Interviewer: What surface of the target does the binder cover?

Designer: The target is a CoA-binding domain-containing protein from unclassified Bdellovibrionales, possibly just one domain of it. The minibinder covers two helices and their neighboring loops, where hydrophobic side chains lie among charged ones.

Interviewer: Here is the target sequence: MADTHQLIKEVLTRYKKIAVVGLSSDANRPSFGVTRYLIEKGYDVVGVNPAEKTILERPCYESIDKVPAPLEIVDVFRNPKFVPDLVERLISLRPKVLWLQEGVGHPEAEKKARDAGIEVISNRCILKEHMRLIRD

And the 67-residue starting binder: NESKEDRAYRAYIRDAIVDVVKDLVKDDNNEERRKEFMEYAEEFKGYFSEEGKKIFLRKMEEYLAAN

Predicted structure:
């Protein structure tokens, strides 16, 4: 269990680029609050949302394929049923980390991502883990 | 004075703090210590400044060191 917290601390310290899949412009949605927090903490955050060009003054791309390389953390706020298709694209895009927010887990897709060499953090809020583990 | 967006964010952050503390204390058999830290988290309003964030993190460290 210390291994998991240590891994998460390392991920949040090592990587600075975060693509938020399912970023919403609705301030009452978790993806908005999490993104605002990450920006305030100095992360380089972009969105993936085909309906928007800009959220929180950050670029939004219509799909993960359009996000400029390199991909580091891919942070996902989507219904779990969409995770398999996302993972299919990520296998060729090769992000460092797939981060599935609370309630977004998909065990089979997670295994496939891990088998392809992608670090997977599942069913955890990146804001809460940052708050718990990262100083400054 | 505070925008709707800022109120939503502050509410989200407060809920997140409470959730973090709830997870930290869930296995602590010392009922009084659990209750004390939970009450602290629920009443803490200072997280929205750099000073307040440092205060919260120090309190969390003190709790973890005692366990």
């Amino acid at each position: 269990m210390a291994d998991t917290h240590q891994l998460i601390k390392e991920v949040l310290t090592r990587y600075k680029k975060i693509a938020v899949v399912g970023l919403s412009s609705d301030a009452n949605r978790p993806s908005f609050g999490v993104t605002r927090y990450l920006i305030e903490k100095g992360y380089d955050v972009v969105g993936v949302n085909p309906a928007e060009k800009t959220i929180l003054e950050r670029p939004c791309y219509e799909s993960i394929d359009k996000v400029p390389a390199p991909l580091e953390i891919v942070d996902v706020f989507r219904n779990p049923k969409f995770v398999p298709d996302l993972v299919e694209r990520l296998i060729s895009l090769r992000p460092k980390v797939l981060w599935l927010q609370e309630g977004v887990g998909h065990p089979e897709a997670e295994k496939k991502a891990r088998d392809a060499g992608i670090e997977v953090i599942s069913n955890r809020c990146i804001l809460k883990e940052h708050m718990r583990l990262i100083r400054d | 004075n505070e925008s709707k967006e800022d109120r939503a964010y502050r509410a989200y952050i407060r809920d997140a703090i409470v959730d973090v503390v709830k997870d930290l204390v869930k296995d602590d058999n010392n009922e009084e210590r659990r209750k004390e830290f939970m009450e602290y988290a629920e009443e803490f309003k200072g997280y929205f400044s750099e000073e307040g964030k440092k205060i919260f993190l120090r309190k969390m460290e003190e709790y973890l060191a005692a366990n």

How do they meet?

Designer: Every structure and outcome here is computed, and no binder has been made or assayed. The binder's first helix runs from target A27 and F32, past G33 and Y37, to M131, with salt bridges to R36, K128 and R132. Each round mutates the best design so far, called the parent.

Interviewer: What does E5I+V20R+L57I do?

Designer: Predicted affinity decreases sharply, and no reliable pose emerges. Binder E5 loses the charge that paired with target R36. V20R may also bring repulsion, since the valine sat against target K128, M131 and R132.

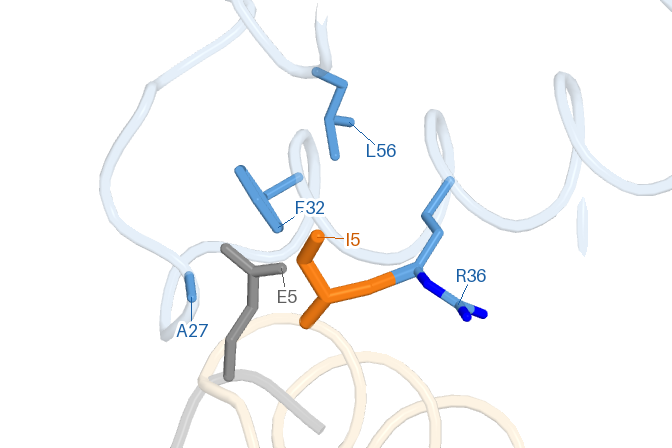
E5I near target A27, F32 and R36, with the old side chain gray, the new orange and target residues blue. Dashes in these pictures mark polar contacts in a single prediction; a bond that most other predictions lack is treated as absent in the text.

Interviewer: And Y9K+D23G?

Designer: The model finds this far less likely to bind and cannot place it confidently. Binder Y9 covered target G33, R36 and Y37 and hydrogen-bonded to E40, while D23 paired with R132. Lysine lacks that broad ring, and glycine cannot form the salt bridge.

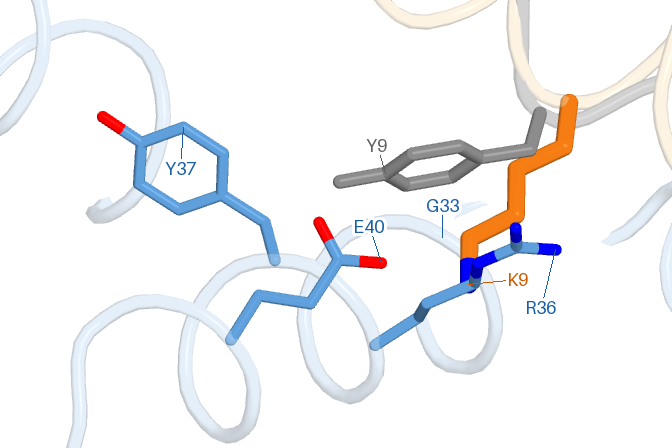
Y9K, laid onto the parent's pose, near target G33, R36, Y37 and E40.

Interviewer: How about I13R+A16G?

Designer: It is computed to be highly unfavorable, again without a trustworthy pose. Both binder residues touched target M131. Arginine puts charge beside that hydrophobic side chain, and glycine may loosen the helix.

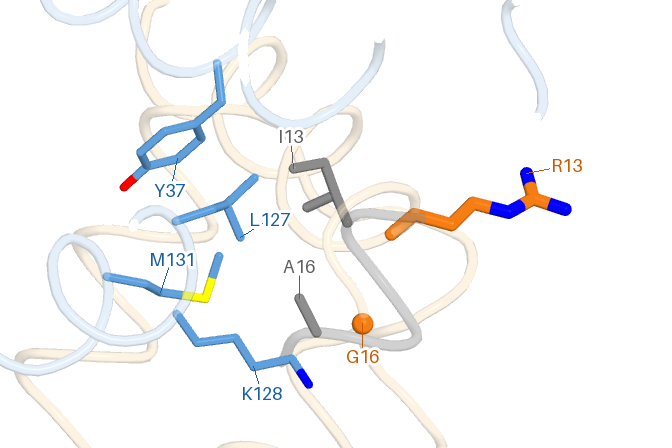
I13R+A16G, laid onto the parent's pose, near target Y37, K128 and M131.

Interviewer: What happens with Y9F+Y12H?

Designer: Predicted affinity increases, making this the parent. Binder F9 still covers target G33, R36 and Y37, without the hydrogen bond to E40. H12 keeps P30 and G33 but releases V34 and L127, and binder F56 gains M131. The smaller rings may seat better, though neither mutation is isolated.

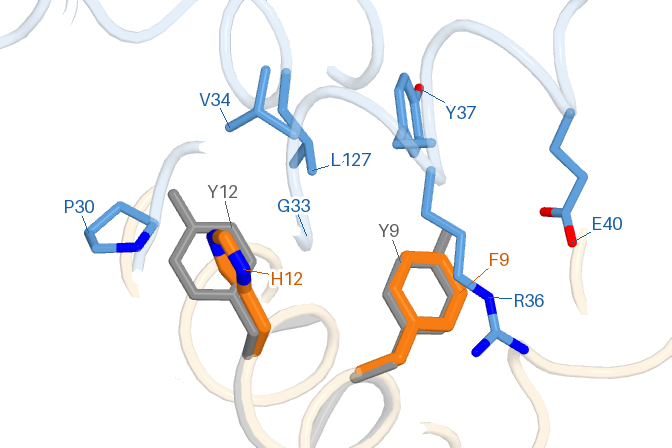
Y9F+Y12H near target P30, G33, Y37 and E40.

Interviewer: Where does A8Q+H12Q+L64V lead?

Designer: The modelled interface deteriorates. Binder Q12 hydrogen-bonds to the backbone of target P30, but Q8 only grazes A27, where alanine rested. Binder V20 and Y47 also lose M131, which may outweigh the new bond.

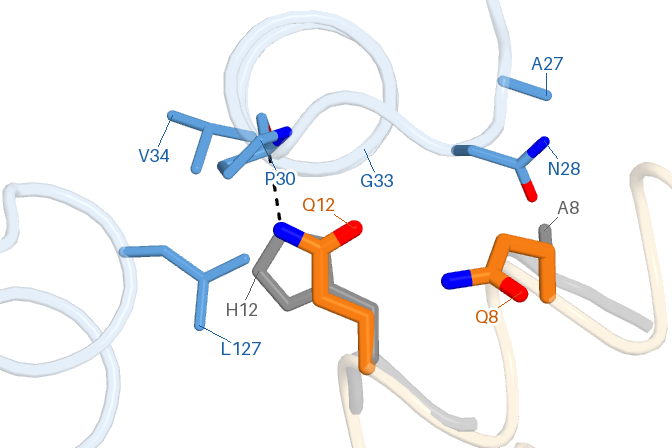
H12Q and A8Q near target A27, N28, P30 and G33.

Interviewer: And A16L+I17Y?

Designer: That is predicted to impair binding severely. Binder L16 presses on target L127 and K128, which alanine only brushed, and Y17 keeps M131. But binder A8 loses A27 and Y47 loses M131, suggesting that the added bulk shifts the binder.

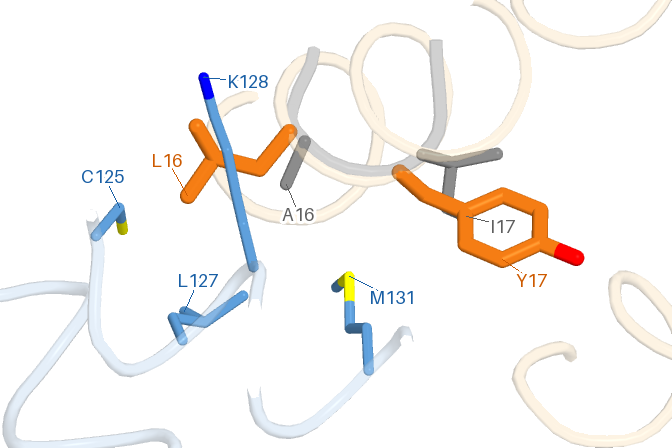
A16L+I17Y near target L127, K128 and M131.

Interviewer: What about E5T+V20A?

Designer: Predicted affinity falls steeply, leaving the pose uncertain. Binder E5 lay against target A27 and F32, and V20 against K128, M131 and R132. Shortening both plausibly removes support at each end of the helix.

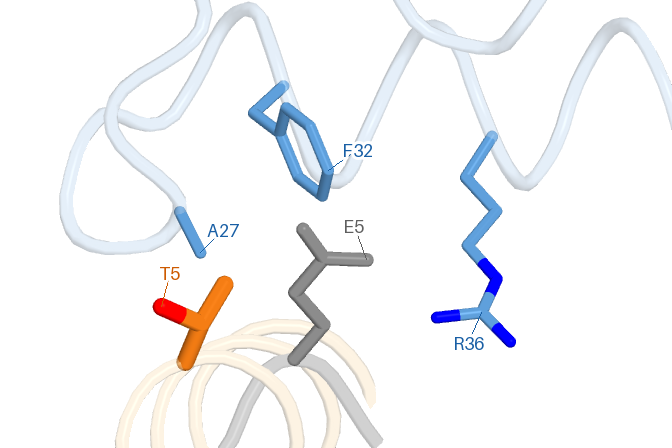
E5T near target A27, F32 and R36.

Interviewer: How does E5W+F9W+L24W fare?

Designer: It is much less likely to bind, by the model, with no dependable placement. Binder F9 already lay close to target G33, and L24 skimmed R132. Three tryptophans may be more than this face can accommodate.

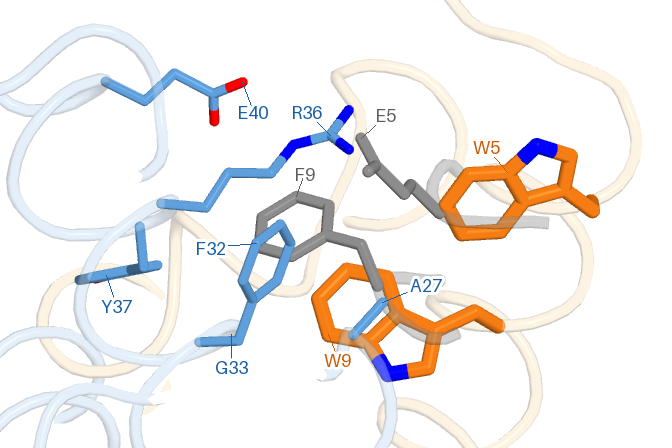
F9W and E5W, laid onto the parent's pose, near target F32, G33 and Y37.

Interviewer: And E5F+L24F+M60I?

Designer: The modelled interface deteriorates badly. Binder F5 keeps target A27 and F32, but positions 24 and 60 lose their faint contacts, and binder F56 leaves M131. These modest changes hardly explain so large a drop.

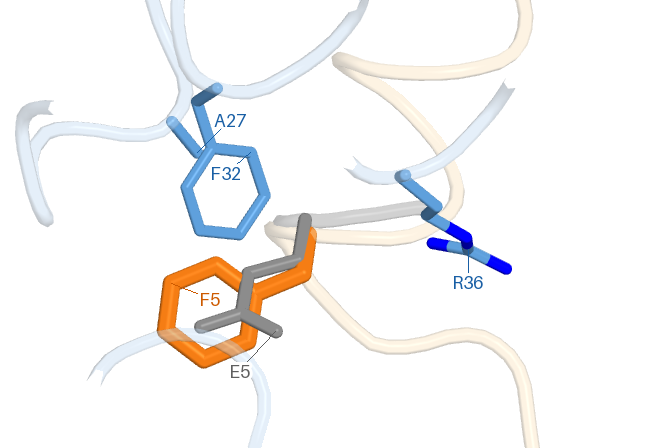
E5F near target A27, F32 and R36.

Interviewer: What comes of A8F+L24Y+E61D?

Designer: It is computed to be unfavorable. Binder F8 adds target N28, and Y24 settles against R132. However, the shorter D61 loses the salt bridge to R135, binder E5 loses F32, and Y47 loses M131.

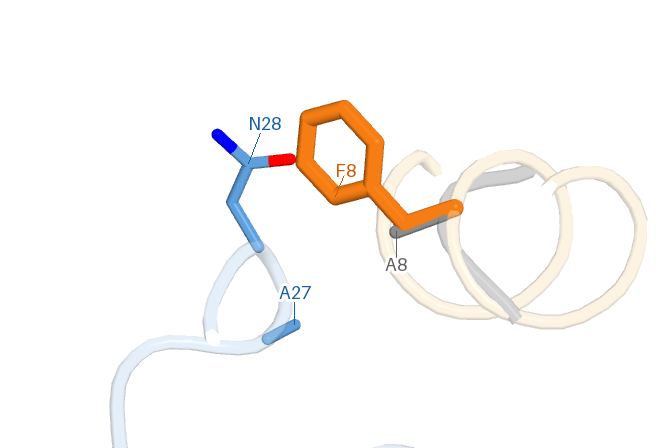
A8F near target A27 and N28.

Interviewer: What about A16T+V20I?

Designer: Predicted affinity decreases. Binder T16 touches target L127, K128 and M131 more firmly, and I20 keeps valine's partners. Yet binder D19 no longer lies against K128, and F56 loses M131. Slightly larger side chains may unsettle their neighbors here.

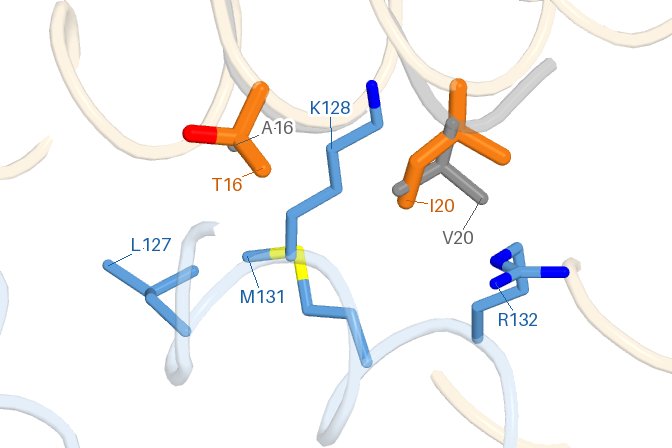
V20I+A16T near target L127, K128, M131 and R132.

Interviewer: And D28M+E43R+Y47L?

Designer: The modelled interface improves, and all three are carried forward. Binder E43 had no lasting contact, whereas R43 hydrogen-bonds to the backbone of target M131 and I134 and lies along R135 despite their like charges. L47 gives up M131, M28 stays clear of the target, and binder E61 loses its bridge to R135. Arginine suits backbone carbonyls at a helix end, so it may drive the gain, but it is not tested alone.

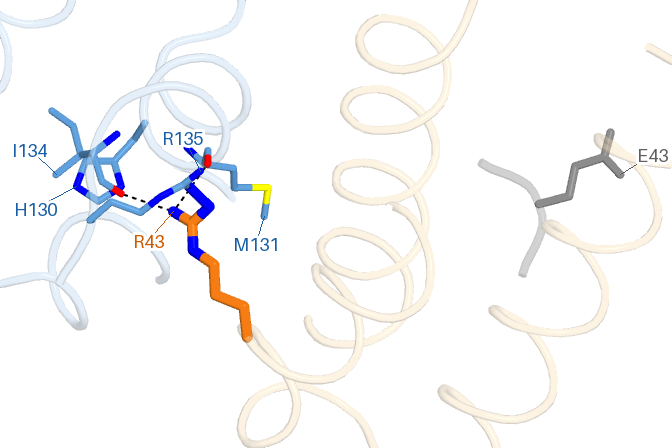
E43R near target M131, I134 and R135, with the old binder laid onto the new pose.

Interviewer: What does F9P+I13E do?

Designer: It is predicted to impair binding. Proline, a helix breaker, loses all of F9's contacts. Binder I13 touched target Y37 and M131, while E13 turns to G33 and pairs with R36. Binder D6 loses its own bridge to R36, so the helix appears to shift.

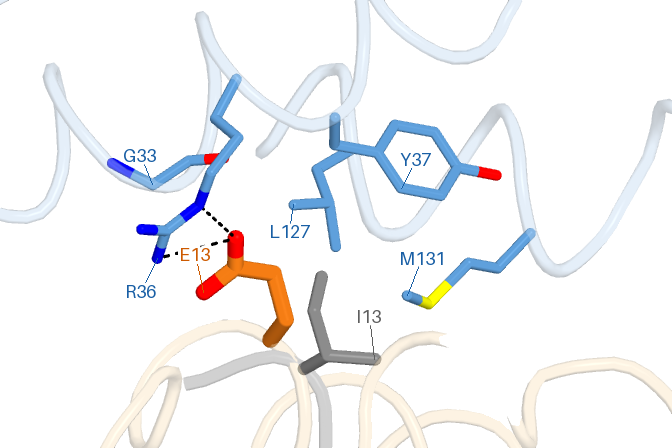
I13E near target G33, R36, Y37 and M131.

Interviewer: And F9Y+D19E+D27E?

Designer: Predicted affinity is essentially unchanged, so the parent stays. Binder Y9 adds hydrogen bonds to target E40 and the Y37 backbone, E19 loses the K128 salt bridge, and position 27 remains out of contact. The effects may cancel, or each may be small.

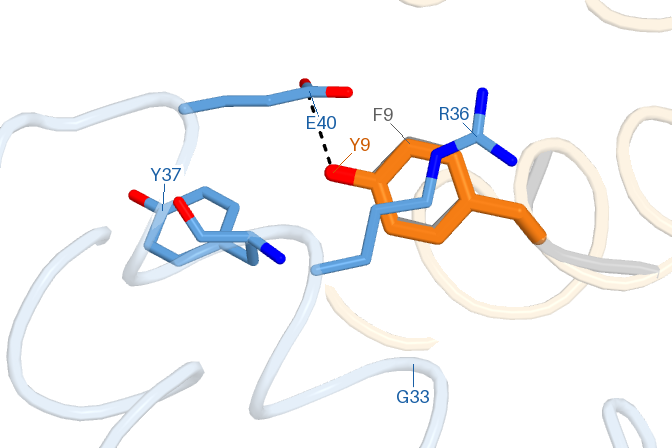
F9Y near target G33, R36, Y37 and E40.

Interviewer: How about D19E+R33Q+A41L?

Designer: The model rates it far less likely to bind. Binder E19 keeps the K128 bridge but approaches the like-charged target E102. Binder positions 33 and 41 have no stable target contact before or after, so the contacts leave the drop largely unexplained.

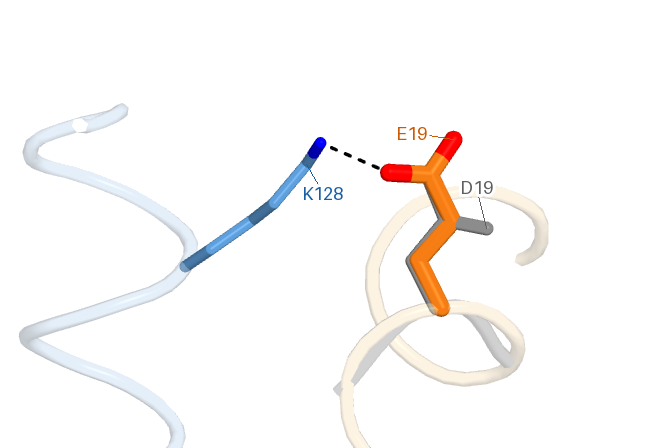
D19E near target K128.

Interviewer: What happens with E5V+F9Q+I13W?

Designer: The modelled interface deteriorates. Binder V5 keeps target A27 and F32. Q9 hydrogen-bonds to R36 but abandons G33 and Y37, while W13 bonds to the G33 backbone and leaves M131, as does binder V20. The new bonds apparently cannot replace the lost packing.

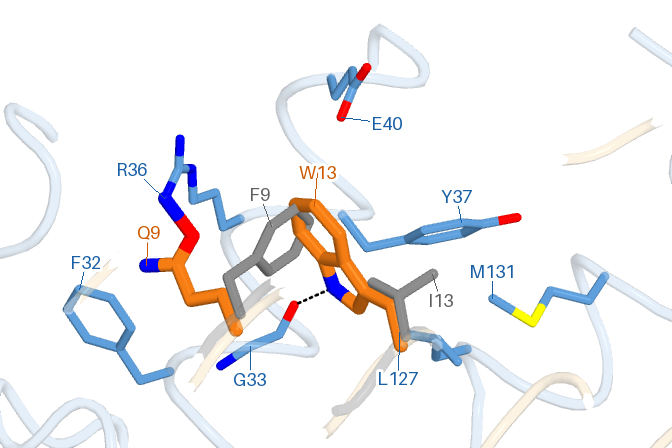
F9Q and I13W near target G33, R36, Y37 and M131.

Interviewer: And I17L+D19E+E36T?

Designer: The modelled interface holds about level, and the parent is kept. Binder L17 meets target M131 as isoleucine did, and position 36 stays off the target. E19 again pairs with K128 near E102, which suggests D19E alone did not cause the earlier large drop.

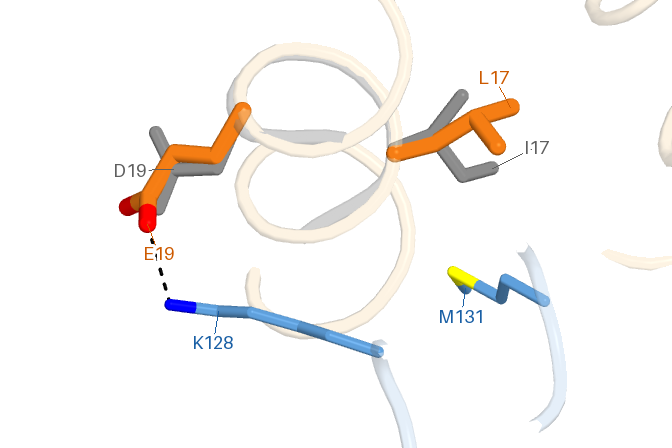
D19E and I17L near target K128 and M131.

Interviewer: What about A11S+D23E+M28L?

Designer: It is computed to be strongly unfavorable. Binder D23 formed a salt bridge with target R132, which E23 scarcely reaches, and binder R43 no longer lies along R135. Positions 11 and 28 stay out of contact. The lost bridge is a plausible cause, though it is not isolated.

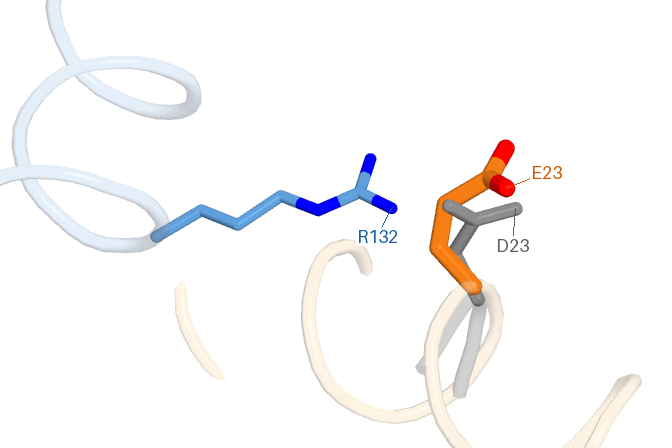
D23E near target R132.

Interviewer: Which design comes out best overall?

Designer: The one carrying Y9F+Y12H+D28M+E43R+Y47L. Its predicted affinity is far above the starting design's, and its modelled interface is confident.

Its sequence is: NESKEDRAFRAHIRDAIVDVVKDLVKDMNNEERRKEFMEYAERFKGLFSEEGKKIFLRKMEEYLAAN

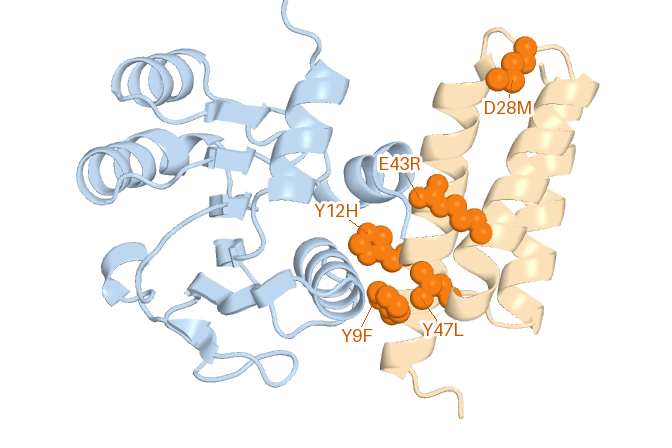
The final complex, with the target pale blue, the binder pale orange and side chains that differ from the start as orange spheres.

Interviewer: So what does this target want from a binder?

Designer: The predictions favor a closely fitting helix. At binder position 9, phenylalanine or tyrosine covers target G33, R36 and Y37, with H12 against P30 and G33, and E5 and a small A8 beside A27. Target M131 takes a hydrophobic surround of binder I13, A16, isoleucine or leucine at 17, V20 and F44.

At the edges, the predictions favor acids facing basic target residues: binder D6 with R36, aspartate or glutamate at 19 with K128, and D23 with R132. Binder R43 adds hydrogen bonds to the target backbone at M131 and I134.

They disfavor designs with charge at binder positions 13 or 20, a size change at 16 or 20, no ring at 9, or bulky aromatics at 5, 8 or 24. Because the mutations come in groups, these preferences are inferences from combinations.